Side-chain replacements in a nanobody directed at a SET domain protein

The target was a SET domain-containing protein from the Parcubacteria group, with the sequence: MNQKKDILKKLENTYCRLKPSPLHGIGVFAIRDIPKGTNVFSDDDSETIWTDKSEIKGIDPEIQKLYDDFGIIKNNKYGCPKNFNSMTIGWYLNESKKNPNMRCNKNYDLYSIRDIKKGEELTVDYSTFSD

The starting binder was a nanobody (VHH) of 121 residues: QVQLQESGGGLVQPGGSLRLSCAASGRTFSNYPMSWFRQAPGKEREFVAVAYGYDGSTFYADSVQGRFTVSRDDAKNTVYLQMNSLKPEDTAVYYCAIIEVIGIRDKETYWGQGTQVTVSA

The site considered here included the target segment from K19 to I26, in which strand residues flank a short loop at P22 and L23. It also took in the strand residue F29, the helical residues D69, F70, W91 and Y92, and loops around N94 and G119. Residues are numbered sequentially along each chain rather than by an antibody convention. Each mutant was built on the best design so far, termed the current lead, and compared with it. All structures and outcomes are computed predictions, and none was tested experimentally.

The V101L/R105Y mutant was predicted to bind less well than the starting design and was dropped. Both replacements lay in the binder's CDR3, one enlarging an aliphatic side chain and the other exchanging a positive charge for an aromatic ring. Neither the starting design nor the mutant could be placed reliably on the target, so contacts could not explain the difference.

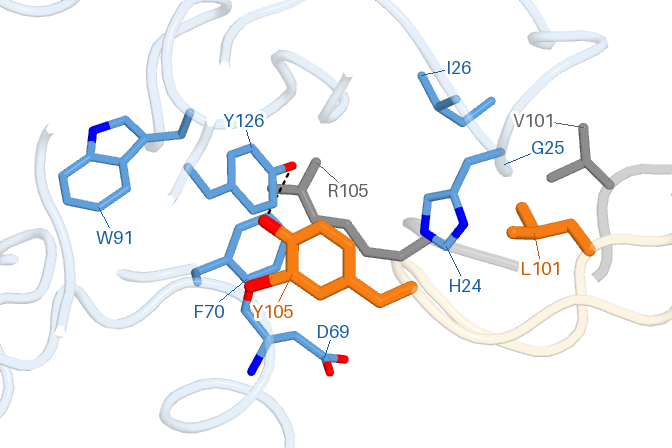
The V101L/R105Y replacements with target H24, G25, I26, D69, F70, W91 and Y126; in the close-ups, old side chains are gray, new ones orange and target residues blue. These views use one predicted model apiece and draw its polar contacts as dashes; the description keeps to bonds found in a majority of the models.

For Y52L/F59L, the predicted verdict was an impaired binder. Two aromatic residues of CDR2 became leucines, which kept hydrophobic character but gave up the flat rings and the tyrosine hydroxyl. The binding mode remained uncertain, and no particular contact could be blamed.

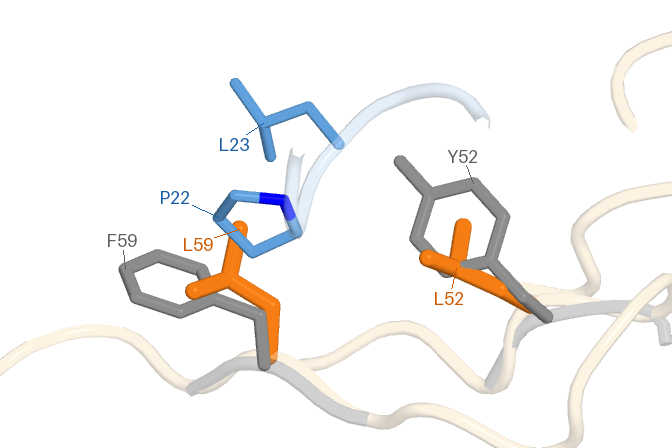
The Y52L/F59L replacements with target P22 and L23, the old binder superimposed on the new pose.

R105W/K107L represented a predicted loss for binding. It exchanged two positive charges in CDR3 for bulky hydrophobic groups. Such groups generally help only when a complementary surface buries them, and no dependable pose emerged to show one.

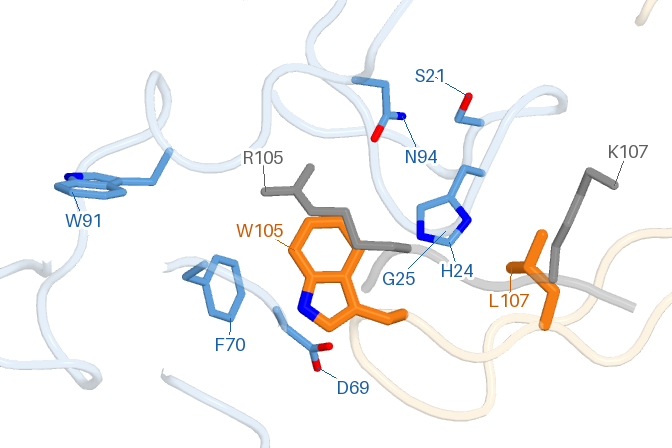
The R105W/K107L replacements with target S21, H24, G25, D69, F70, W91 and N94.

The Y52R/I99N change was predicted to hurt binding. It introduced a charge into CDR2 and a polar amide in place of a hydrophobic residue in CDR3. With the placement again unresolved, the cause was unclear, and the starting design remained the current lead.

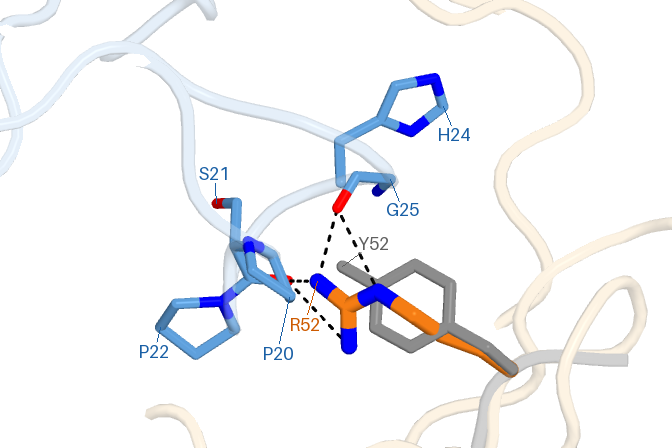
The Y52R replacement with target P20, S21, P22, H24 and G25, the old binder superimposed on the new pose.

P33L was predicted to leave the binder holding the target far more tightly, and became the current lead. This single CDR1 replacement gave a well-defined complex where there had been none, with the new leucine resting against target P20 and P22. Leucine reaches further than proline and frees the backbone from the proline ring. Either property may have helped the binder fit these two nonpolar target residues.

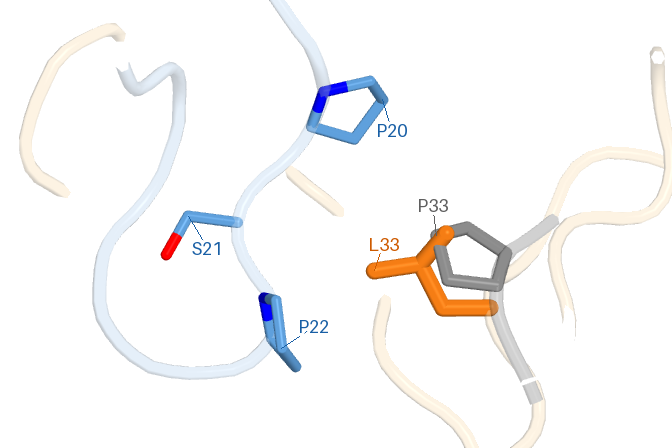
The P33L replacement with target P20, S21 and P22.

With D106S, predicted binding suffered greatly, and the complex was no longer well defined. In the current lead, this CDR3 aspartate had made only glancing contact with target H24 and G25, too little to explain so large an effect. Its carboxylate may instead have helped to hold the loop in shape.

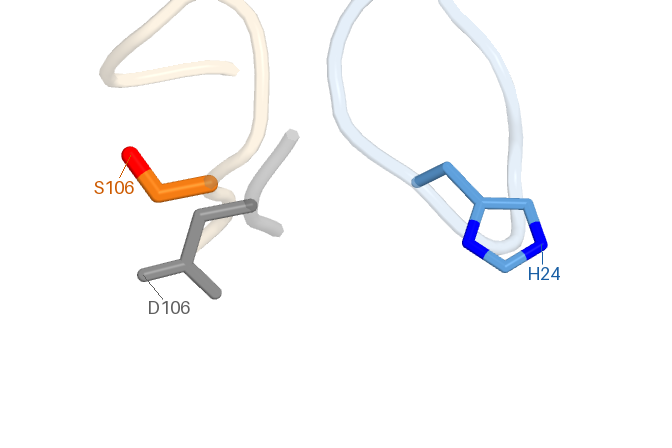
The D106S replacement with target H24.

The Y52A/R105T mutant was predicted to bind far less well and was discarded. In the current lead, binder Y52 had lain against target K19 and P20 and hydrogen-bonded to the P20 backbone. Binder R105 had formed hydrogen bonds to the backbone of target D69, W91, Y92 and L93, and to N94 and Y126, while packing against D69 and Y92. Arginine suits such a site because its long side chain can present hydrogen-bond donors to backbone carbonyls in several directions. Alanine and threonine were presumably too short for these roles, and the mutant had no reliable pose, although the two effects could not be separated.

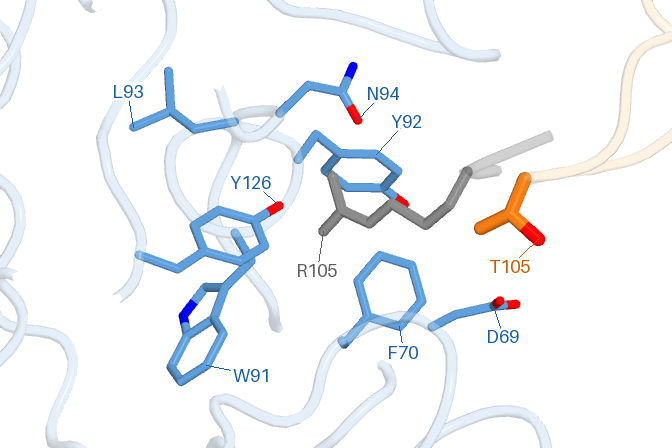
The R105T replacement with target D69, F70, W91, Y92, L93, N94 and Y126, the mutant superimposed on the earlier design's pose.

The predicted verdict on F59G/K107V was an improved binder, and both replacements were carried forward. In CDR2, F59 had packed against target G119 and E120, whereas glycine only brushed G119. In CDR3, K107 had packed against target P22, L23 and H24 and shared a backbone hydrogen bond with H24, whereas valine lightly touched the stretch from S21 to G25. Elsewhere, binder framework residue F47 gained contact with target L23, and binder R105 lost its hydrogen bond to Y126. Since both replaced positions made less contact, their own interactions did not explain the gain. The smaller side chains may have let the target loop settle against the framework.

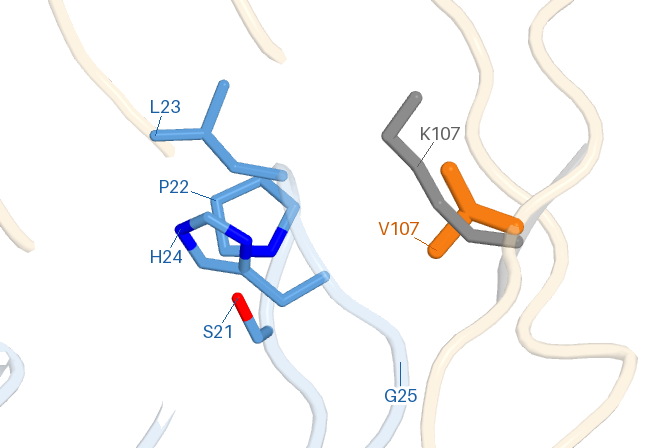
The K107V replacement with target S21, P22, L23, H24 and G25.

G59R/R105V amounted to a large predicted loss for binding, and left no trustworthy pose. Valine could not reproduce the hydrogen bonds that binder R105 had made around target D69 and W91 to N94. At the same time, arginine put a long, charged side chain where glycine had just grazed target G119. The loss of R105 was a plausible cause, but crowding at position 59 could also have contributed.

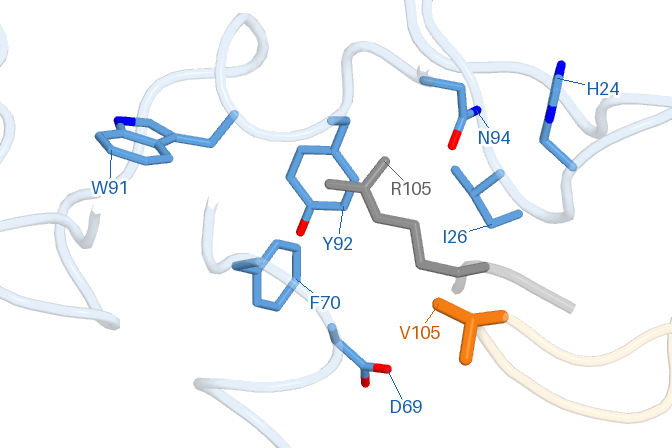
The R105V replacement with target H24, I26, D69, F70, W91, Y92 and N94, the mutant superimposed on the earlier design's pose.

The I99S/V107G change hurt predicted binding severely. Binder S99 retained the contact that isoleucine had made with target P22 and added a hydrogen bond to its backbone, while G107 kept only a faint contact with G25. Binder L33, F37 and E44 gained contacts with target S21, P22 and K98, respectively. However, binder F47 lost target L23, I104 lost D69, and D106 lost a backbone hydrogen bond with H24. Trimming two branched hydrophobic residues may have loosened CDR3 and shifted the interface, at a cost that the new contacts did not repay.

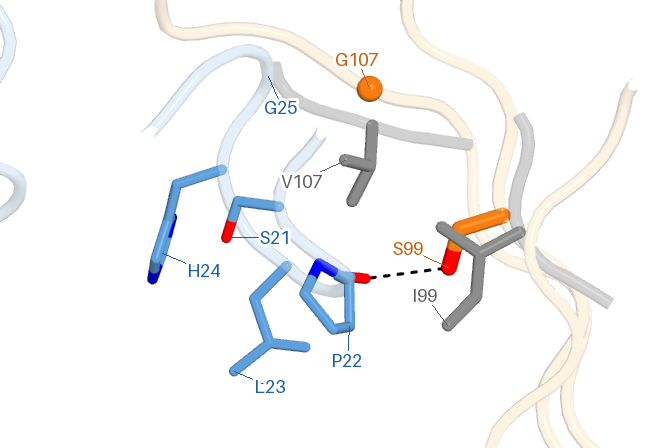
The I99S/V107G replacements with target S21, P22, L23, H24 and G25.

L33R/Y52F was expected to leave the binder holding the target far less tightly. Arginine placed a charge where leucine had covered target P20 and P22, and phenylalanine removed the hydroxyl from a tyrosine that had packed against K19 and P20 and hydrogen-bonded to the P20 backbone. The pose became uncertain. A charge seemed poorly suited to the proline surface, though neither replacement was examined alone.

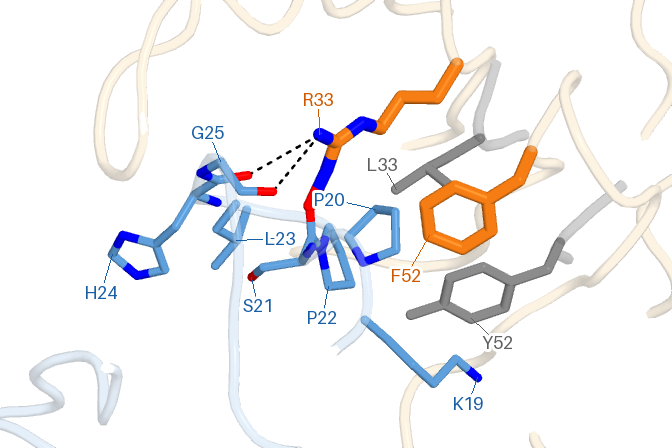
The L33R/Y52F replacements with target K19, P20, S21, P22, L23, H24 and G25.

In the case of S35I/I104V, predicted binding suffered markedly. In CDR1, isoleucine pressed against target P22, which serine had scarcely reached. In CDR3, valine preserved the backbone hydrogen bond of I104 with target I26 and its packing against D69, F70 and Y92. Binder D106, however, lost its backbone hydrogen bond with H24. The added bulk at position 35 may have displaced the target loop, which would make the closer contact with P22 a liability.

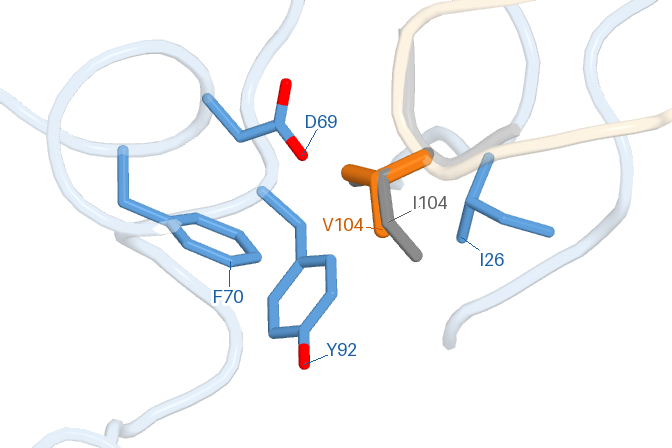
The I104V replacement with target I26, D69, F70 and Y92.

The V107D mutant was predicted to bind much less well and was set aside. Aspartate formed a hydrogen bond to the backbone of target G25, in place of the light contacts of valine along S21 to G25. Meanwhile, binder F37 lost its packing on target L23, I104 lost its packing on D69, and R105 lost its hydrogen bond to the L93 backbone. A carboxylate is costly to remove from water, and accommodating one beside this largely nonpolar loop apparently disturbed the wider interface.

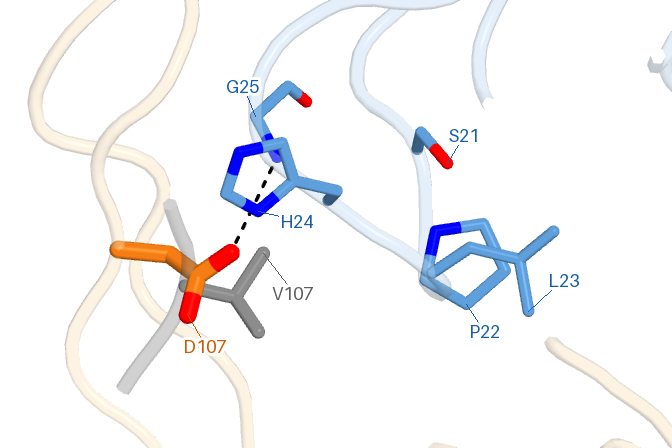
The V107D replacement with target S21, P22, L23, H24 and G25.

For I104N/R105S, the predicted verdict was a severely impaired binder, with no dependable placement on the target. Asparagine put a polar group where isoleucine had packed against target D69 and the rings of F70 and Y92, and serine lacked the reach for the hydrogen bonds of R105. The pair probably removed both the hydrophobic and the polar anchoring of this part of CDR3.

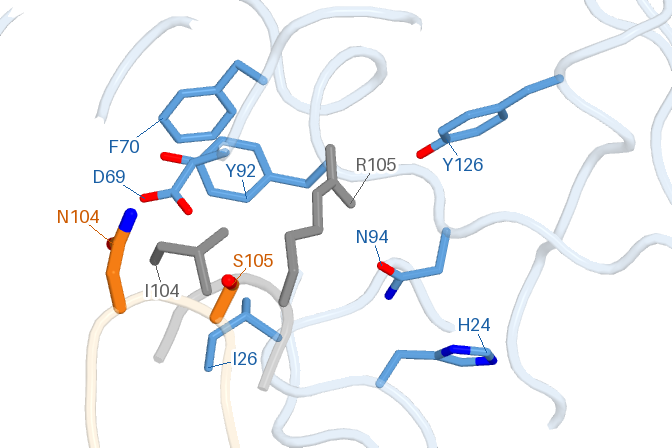
The I104N/R105S replacements with target H24, I26, D69, F70, Y92, N94 and Y126, the mutant superimposed on the earlier design's pose.

V50Y/I104V was a predicted gain for binding and became the current lead. In CDR2, V50 had packed only against target P22. Tyrosine kept that contact, extended to F29 and hydrogen-bonded to the G119 backbone, making use of both its ring and its hydroxyl. Binder V104 again kept the contacts of isoleucine. Nearby, binder D55 gained a salt bridge with target K19, while Y52 lost its packing on K19 and its hydrogen bond to P20. Because I104V appeared both here and alongside S35I, with opposite outcomes, the partner replacements probably made the difference, although valine itself was never isolated.

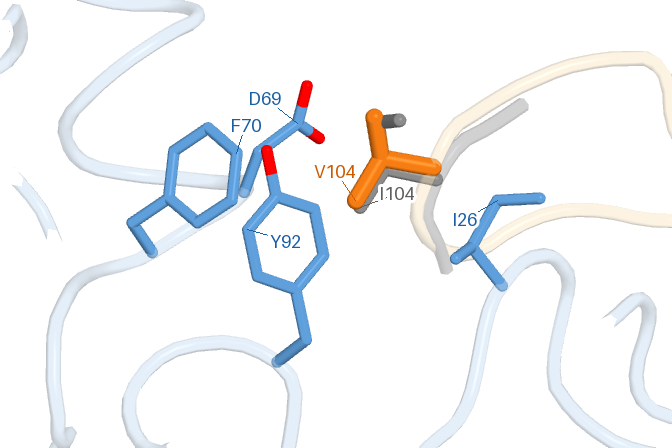
The I104V replacement with target I26, D69, F70 and Y92.

This mutant was the best design overall, with a confidently modelled interface and far better predicted binding than the starting nanobody. It carried P33L/V50Y/F59G/I104V/K107V, giving the sequence: QVQLQESGGGLVQPGGSLRLSCAASGRTFSNYLMSWFRQAPGKEREFVAYAYGYDGSTGYADSVQGRFTVSRDDAKNTVYLQMNSLKPEDTAVYYCAIIEVIGVRDVETYWGQGTQVTVSA

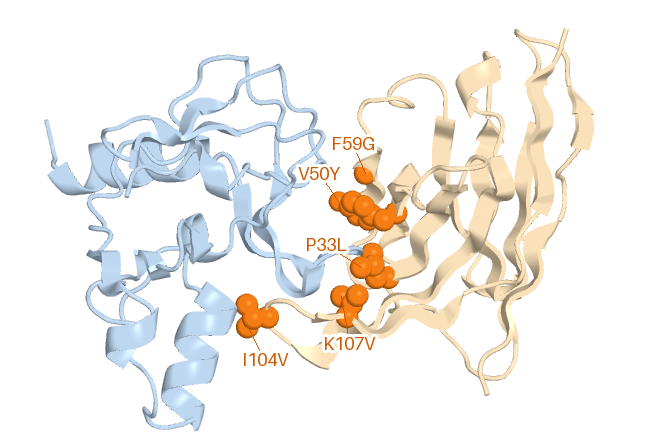
The whole final complex, with the target in pale blue, the binder in pale orange and the side chains that differ from the starting design as orange spheres.

Taken together, the predictions favored a hydrophobic cradle for target P20, P22 and L23, formed by binder L33, Y50, Y52, I99 and V101 together with framework F37 and F47. Leucine at position 33 was the only gain traced to a single replacement. Tyrosine at position 50 appeared to suit the reach toward target F29 and G119, while binder D55 and S57 supplied polar partners for target K19. In CDR3, the predictions favored a branched aliphatic residue at 104 against target F70 and Y92, arginine at 105 for the backbone around D69 and W91 to L93, and retention of aspartate at 106. The backbones of binder residues 104 and 106 paired with target I26 and H24. Glycine at 59 and valine at 107 were favored as a pair.

The predictions argued against serine at 106 and aspartate at 107 and, less directly, against a charge at 33, added bulk at 35, and polar residues at 99 or 104. Every mutant that replaced binder Y52 or R105 fared worse, though each also carried a second replacement. An added hydrogen bond or closer contact was not favored when it came at the expense of the surrounding interface.